Side-chain replacements in a nanobody directed at a PqqD family protein

The site on this PqqD family protein from Entotheonella posed a problem of mixed chemistry. A binder had to cover nonpolar helical residues such as Val40, Met44 and Leu79, accommodate Asp38, Asp75 and His82 among them, and meet the polar backbone of the strand running from Gln33 to Leu37. All structures were computed, and every statement about binding is a prediction drawn from a modeled interface, not a measurement.

Target sequence: MQTSLPRQVIPKTDVLFQPLNGESILLNLYTEQYYSLDDVGTRMWELFKAHGHVDTVIQHLLAVYNVEEGHLRRDLAVLIDHLVAAKLVTTEV

Starting nanobody sequence: QVQLQESGGGSVQAGGSLTLSCAASGYTFSEYNMGWFRQAPGKENEGVAAIADNSFFRTYADSVKGRFTISRDNAKDTVYLRMNSLKPEDTAIYYCASWRGYVTLDPEDPYWGQGTQVTVSS

Predicted complex (target, then binder):
């Protein structure tokens, strides 16, 4: 598990994203693997696509959710690790 | 010591629904991915669904997507599999599994539960 956050998270262009009732489905076109994100994960994905910079994403999430920042950072780090491993995003430090 | 205990199996007619539960103990549940696997008579064990340690990220076998939903409650150390629109080919022993690393339907050296029977009759 990654203990620090990258500066940027960049969704790959060969990933199909389909929102569905507040959740979403992701298809990696190279691996042909399907994944889904729950409502919170979907919001995180949409913010990565809109902004890319993790600090900006954190600011948006803290403005909406009543959550401790350290907890949010840990949840983001875990999600980013899974997204990288699934080849759905790339990161820049 | 790690213990995984499945429950919620049983018999149901085609088109019906069941929800499986798996209670975990003996380790830090919130640091592990969880998954459901099944073995039908005469067939190989196959991955059904998996969910990330923090719940946000999931994957499903093609044969069950849109019908099955995996979820977890880290406060109760429990993972669930809600199975809708059940078909006779879903008949199998279902196993809960737990592992560190990444969400996959083919984990390396997972911890296994004892299994629970699901039977779907036409």
């Amino acid at each position: 598990m990654q203990t620090s956050l990258p500066r940027q998270v960049i969704p790959k262009t060969d990933v199909l994203f389909q929102p569905l009732n507040g959740e979403s489905i992701l298809l990696n076109l190279y691996t042909e693997q399907y994944y889904s994100l729950d409502d919170v994960g979907t919001r995180m994905w949409e913010l990565f696509k809109a902004h890319g910079h993790v600090d900006t994403v954190i600011q948006h999430l803290l403005a909406v959710y009543n959550v401790e920042e350290g907890h949010l950072r840990r949840d983001l780090a875990v999600l980013i690790d899974h997204l990288v491993a699934a080849k759905l995003v790339t990161t820049e430090v | 010591q790690v213990q995984l205990q499945e429950s919620g199996g049983g018999s149901v007619q085609a088109g019906g629904s069941l929800t499986l539960s798996c209670a975990a103990s003996g380790y830090t549940f919130s640091e592990y991915n969880m998954g459901w696997f099944r073995q039908a008579p005469g067939k190989e064990n196959e991955g059904v669904a998996a969910i990330a340690d923090n719940s946000f990220f999931r994957t499903y076998a093609d044969s069950v997507k849109g019908r099955f939903t995996i979820s977890r409650d880290n406060a109760k150390d429990t993972v669930y599999l809600r199975m809708n629109s059940l078909k006779p080919e879903d008949t199998a022993i279902y196993y809960c599994a737990s592992w560190r690393g990444y969400v996959t339907l083919d984990p390396e050296d997972p911890y296994w539960g004892q299994g629970t029977q699901v039977t779907v009759s036409s």

Residues are numbered sequentially along each chain, without an antibody numbering scheme. Replacements always refer to the nanobody. Each design was made from, and compared with, the template, meaning the most favorable design up to that point. The starting nanobody, which served as the first template, met the target mainly through CDR2.

The first design, Y102V in CDR3, left predicted affinity essentially unchanged. Tyr102 had rested against target Asp81, His82 and Ala85, whereas valine reached only Ala85. The extra reach of the aromatic ring therefore appeared to contribute little. The template was retained.

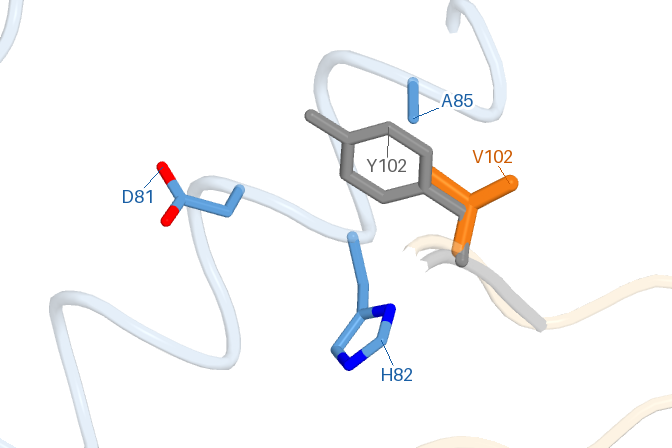
Y102V beside target Asp81, His82 and Ala85, with the old side chain in gray, the new one in orange and target residues in blue. Here and below, any dashes link polar atoms that lie close in one sampled model; the description keeps to bonds found in a majority of the models.

With F57W in CDR2, predicted affinity decreased sharply. Phe57 had occupied a largely nonpolar patch formed by target Tyr35, Leu37, His82, Leu83, Ala86 and Leu88. The tryptophan variant could not be placed reliably on the target, which suggested that the larger indole did not fit this space. It was discarded.

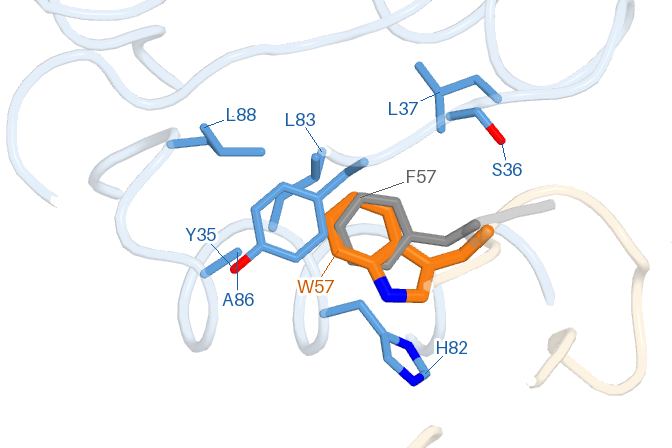
F57W with target Tyr35, Leu37, His82, Leu83, Ala86 and Leu88.

The CDR2 combination D53F/S55N/R58N produced a large decrease in predicted affinity. In the template, Asp53 hydrogen-bonded to target His82, and Ser55 grazed target Asp38. Arg58 formed a salt bridge with target Glu23, lay against Asp38 and paired its backbone with that of Ser36. No dependable complex emerged. Added bulk at position 53 or lost charge at 58 could have been responsible, but the effects were not separable.

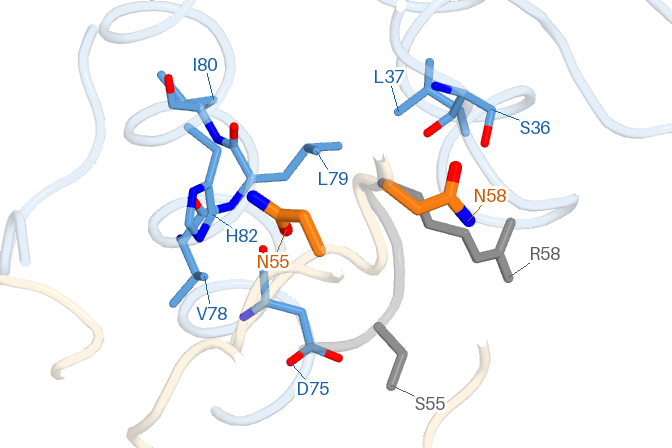
R58N and S55N overlaid on the template pose, with target Ser36, Leu37, Asp75, Val78, Leu79 and His82.

Predicted affinity decreased with N33E/S55D/Y102L. Glu33 in CDR1 made fuller contact with target His82 than asparagine had, Leu102 kept the contacts of tyrosine, and the backbone of binder Val103 gained a hydrogen bond to His82. Asp55, however, brought a negative charge close to target Asp38. Binder Asp53 also lost its bond to His82, while Asn54 and Phe56 lost contact with target Val78 and Leu79, respectively. Repulsion that unsettled CDR2 was a plausible cause, although S55D was not tested alone.

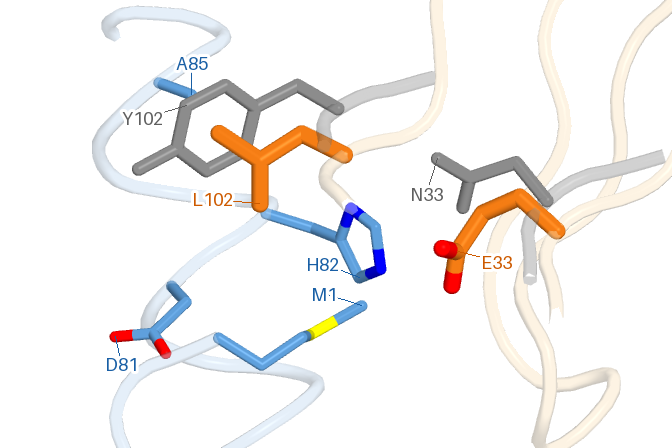
Y102L and N33E with target Asp81, His82 and Ala85.

The next design carried R58L/G101N, and its predicted affinity fell steeply. Leucine could not reproduce the salt bridge between binder Arg58 and target Glu23, and asparagine added a side chain in CDR3 where Gly101 had just brushed target His82. The model gave no trustworthy binding geometry, leaving either replacement a possible cause. The starting nanobody remained the template.

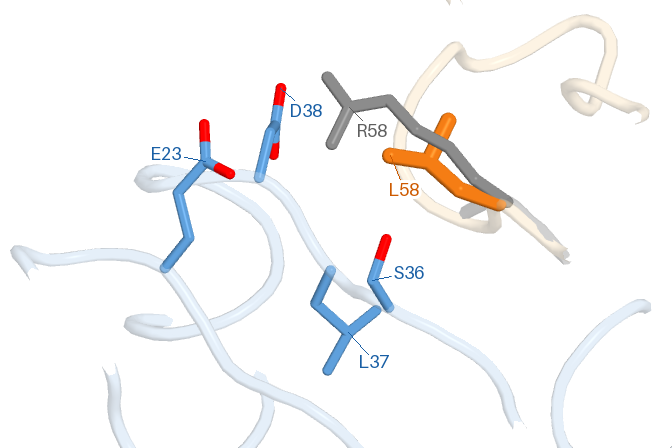
R58L overlaid on the template pose, with target Glu23, Ser36, Leu37 and Asp38.

A52K/V103L lowered predicted affinity markedly. Ala52 in CDR2 had sat against target His82, and Val103 in CDR3 had made marginal contact with the same residue. Both replacements enlarged side chains around this histidine, and one added a positive charge. Crowding was a reasonable inference, though the placement of the variant was too uncertain to confirm it.

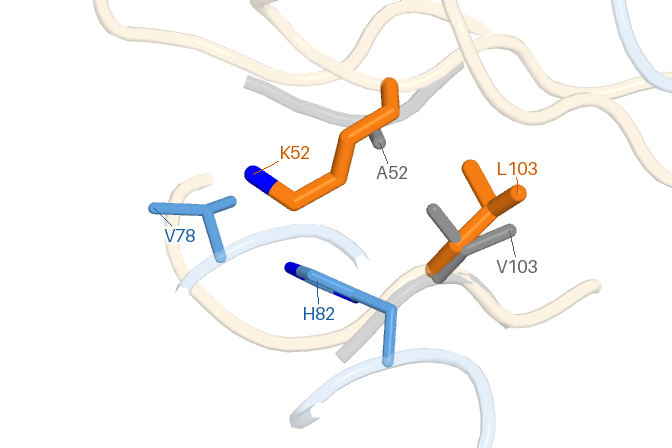
A52K and V103L with target Val78 and His82.

For T59D/G101K, the decrease in predicted affinity was large. Thr59 in CDR2 had hydrogen-bonded to the backbone of target Tyr34 and leaned on Tyr35. A carboxylate may have been a poor partner for this strand edge, or lysine may have been too long to replace the glycine next to target His82. Without a credible modeled complex, the two explanations could not be distinguished.

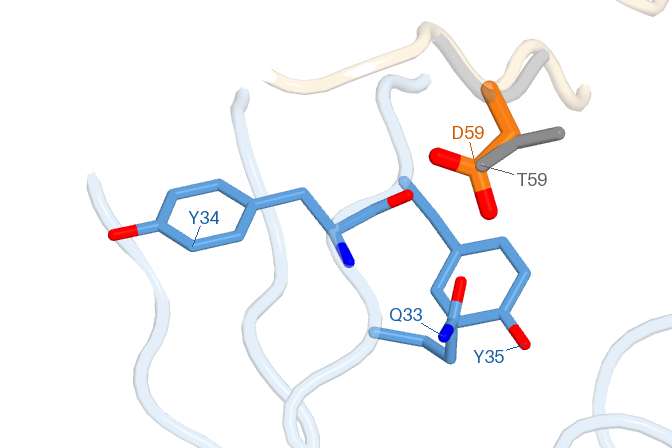
T59D overlaid on the template pose, with target Gln33, Tyr34 and Tyr35.

The CDR2 pair F57I/T59K increased predicted affinity. Ile57 kept the contacts of phenylalanine with target Tyr35, Leu37 and His82, gave up Leu83, Ala86 and Leu88, and reached Leu79. Lys59 preserved the interactions of threonine with the target Tyr34 backbone and Tyr35, and added a hydrogen bond to target Gln33. Elsewhere, binder Val103 settled against Tyr35 and formed a backbone hydrogen bond to His82, while binder Arg58 lost its Glu23 salt bridge and its contact with Asp38. A compact aliphatic group and a long hydrogen-bond donor seemed to suit the strand, although neither could be credited individually. The salt bridge appeared dispensable in this setting. This design became the template.

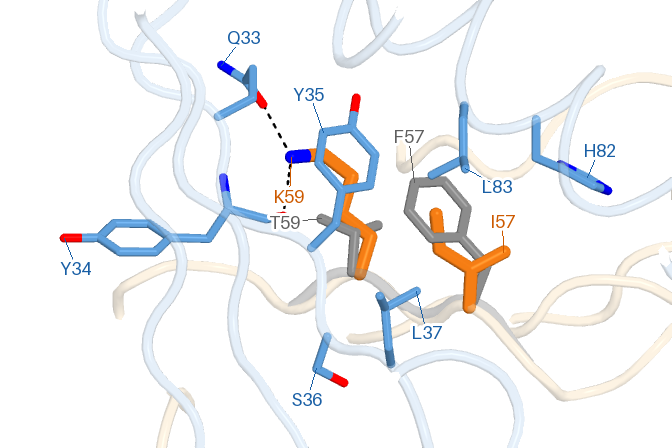
F57I and T59K with target Gln33, Tyr34, Tyr35, Leu37, His82 and Leu83.

The single CDR1 replacement N33L caused a steep decrease in predicted affinity. Asn33 had made only slight contact with target His82, yet the leucine variant had no well-defined position on the target. So small a contact did not explain the result. A nonpolar side chain may have been unsuitable beside the imidazole, or may have disturbed the neighboring binder loops.

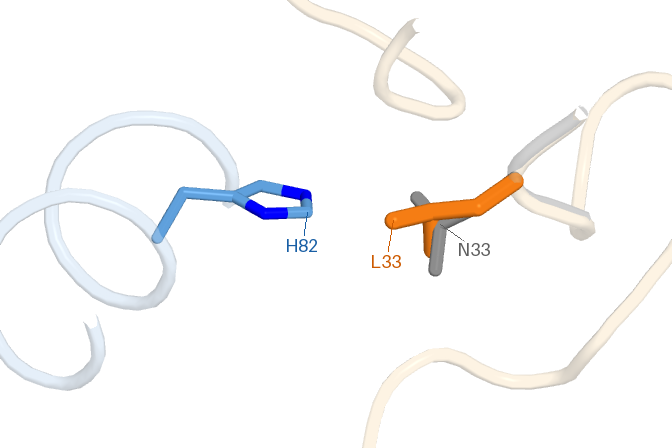
N33L overlaid on the template pose, with target His82.

When N54K was introduced in CDR2, predicted affinity decreased. Asn54 had hydrogen-bonded to the backbone of target Asp75 and touched Val78. Lysine kept the Val78 contact but exchanged the backbone bond for a salt bridge with Asp75. A short amide fixed to the helix was apparently worth more than a charge pair on a long, flexible side chain. The template stayed as it was.

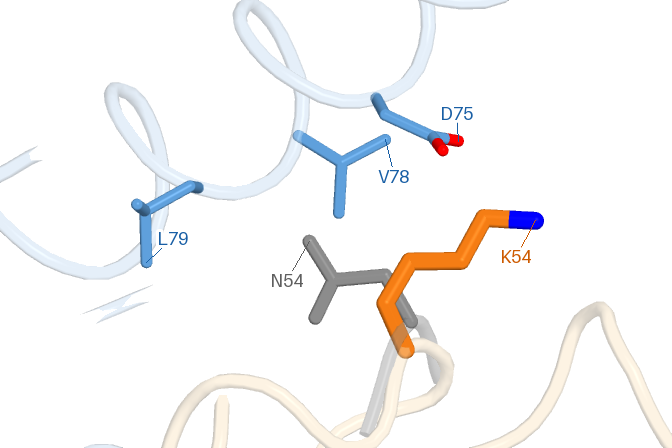
N54K with target Asp75, Val78 and Leu79.

D53T made no appreciable difference to predicted affinity. The hydrogen bond from binder Asp53 to target His82 disappeared, and threonine only skimmed target Val78. That bond thus seemed to offer little net benefit, perhaps because holding a carboxylate at the interface carried a desolvation cost. The replacement was not carried forward.

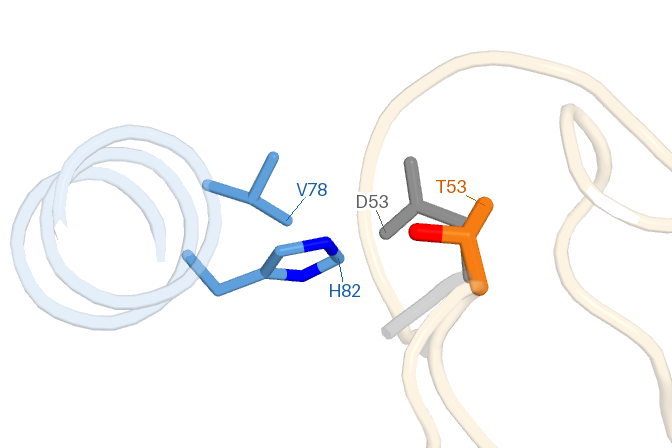
D53T with target Val78 and His82.

At the same position, D53S increased predicted affinity. Serine also gave up the bond to target His82 and lay at the fringe of Val78, so the contacts did not account for its advantage over threonine. A smaller, unbranched side chain may have let CDR2 sit more comfortably against the helix. This design was adopted as the template.

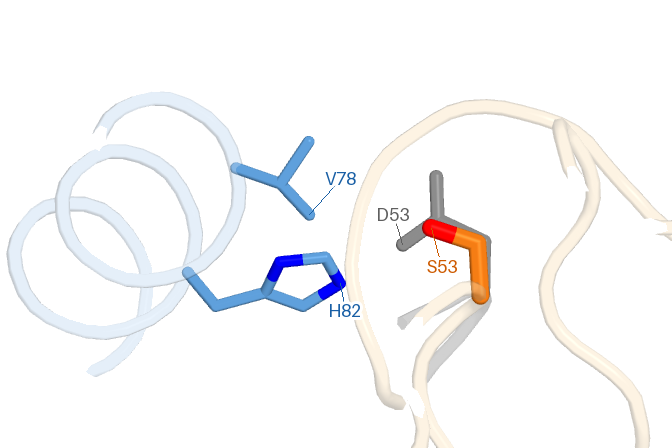
D53S with target Val78 and His82.

Predicted affinity dropped sharply with F56N/K59V/G101A. Phe56 in CDR2 had covered target Val40, Gly41, Met44, Asp75 and Leu79, with its backbone hydrogen-bonded to that of Asp38. Asparagine put a polar group into this mostly nonpolar hollow, valine removed the side chain that had bonded to target Gln33, and alanine added a methyl group near target His82. Any of these could have contributed, and no reliable pose was obtained.

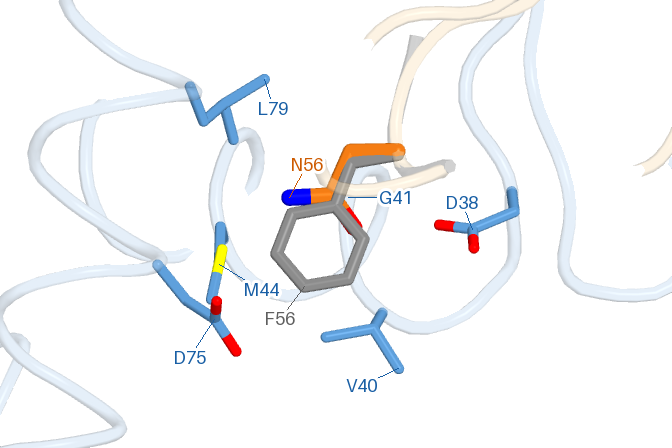
F56N overlaid on the template pose, with target Asp38, Val40, Gly41, Met44, Asp75 and Leu79.

N33S/F56L/Y102P, spanning the three CDRs, gave an increase in predicted affinity. Binder Asn33, which in this template hydrogen-bonded to target His82, became a serine in only light contact with it. Leu56 retained the backbone bond to target Asp38 and the nonpolar contacts with Val40, Met44 and Leu79, but no longer reached Gly41 or Asp75. Pro102 lay against target His82 and Ala85 and relinquished Asp81. Binder Asn54 gained closer contact and an additional hydrogen bond with target Asp75. The smaller leucine may have made room for this, and proline may have stiffened CDR3, but no replacement was isolated. All three entered the template.

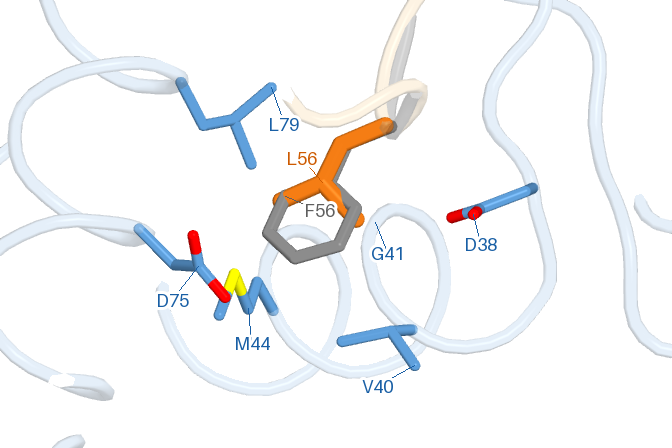
F56L with target Asp38, Val40, Gly41, Met44, Asp75 and Leu79.

A large decrease in predicted affinity followed N54Y. Binder Asn54 had been bonded to both the backbone and the side chain of target Asp75, and had rested on Val78. The tyrosine variant yielded no convincing complex. Its ring was probably too bulky to reproduce the short-range bonds of the amide, consistent with the earlier result for lysine. The design was set aside.

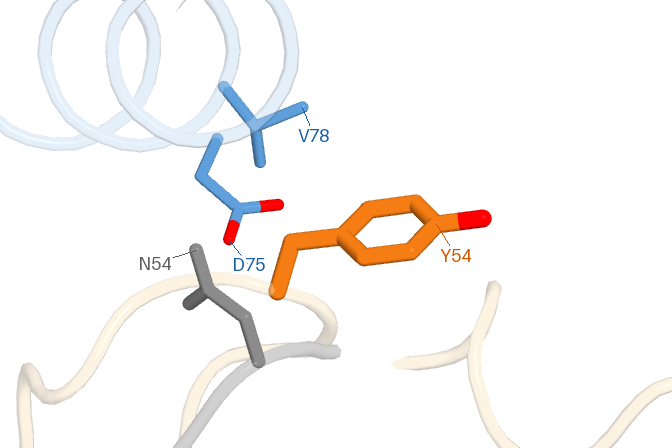
N54Y with target Asp75 and Val78.

With N54F/L56I, predicted affinity decreased greatly. Phenylalanine had no side-chain group to bond with target Asp75, and isoleucine moved the branch point next to the backbone segment that paired with target Asp38. The binding mode was left unresolved. Given the tyrosine result, the ring at position 54 may have been sufficient cause, so the tolerance for Ile56 remained unknown.

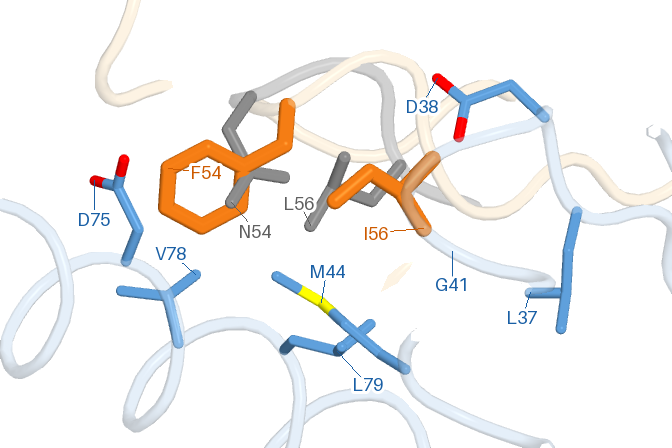
L56I and N54F with target Asp38, Gly41, Met44, Asp75, Val78 and Leu79.

L56Q/V103T reduced predicted affinity by a wide margin. Binder Leu56 had faced target Val40, Met44 and Leu79, while binder Val103 had contacted target Tyr35 and His82 and bonded to the latter through its backbone. Both replacements put polar groups where hydrocarbon had met the target, which probably made burial less favorable. The model could not locate the variant with any certainty, and the separate contributions were unknown.

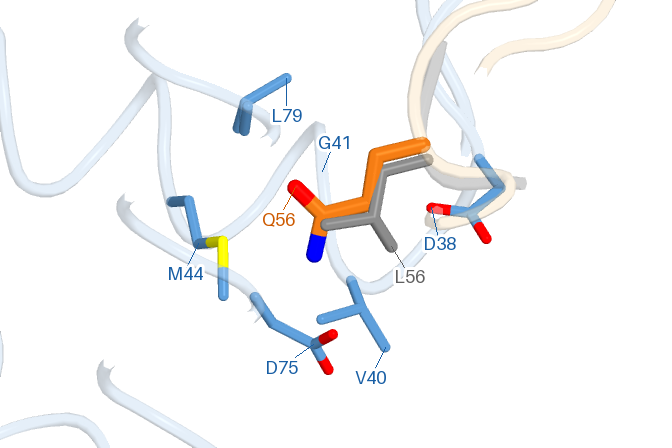
L56Q overlaid on the template pose, with target Asp38, Val40, Gly41, Met44, Asp75 and Leu79.

The best design overall carried N33S/D53S/F56L/F57I/T59K/Y102P. Its predicted affinity was far higher than that of the starting nanobody, and its interface was modeled with confidence.

Final nanobody sequence: QVQLQESGGGSVQAGGSLTLSCAASGYTFSEYSMGWFRQAPGKENEGVAAIASNSLIRKYADSVKGRFTISRDNAKDTVYLRMNSLKPEDTAIYYCASWRGPVTLDPEDPYWGQGTQVTVSS

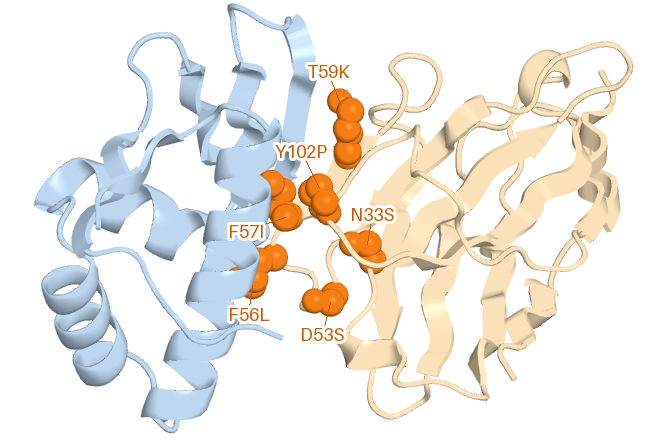
The final complex, with the target in pale blue, the binder in pale orange and side chains that differ from the start as orange spheres.

Taken together, the predictions favored an interface carried by CDR2, with moderately sized nonpolar side chains at its center. Binder Leu56 covered target Val40, Met44 and Leu79, and Ile57 lay among target Tyr35, Leu37, Leu79 and His82. Position 54 called for a short amide able to bond with target Asp75. Along the target strand, the favored design combined backbone pairing from binder residues 56 and 58 to Asp38 and Ser36 with a long donor, Lys59, reaching Gln33 and the Tyr34 backbone, while framework Lys65 rested on Tyr34. Around target His82, the predictions favored compact binder residues: serine at 33 and 53, alanine at 52, glycine at 101, and proline and valine at 102 and 103.

Single replacements argued against tryptophan at binder position 57, lysine or tyrosine at 54, and leucine at 33. Evidence from combined replacements was less direct, but it disfavored polar side chains at 56 and 103, a negative charge near target Asp38, the removal of Arg58, and added bulk at 52, 53 or 101 around target His82.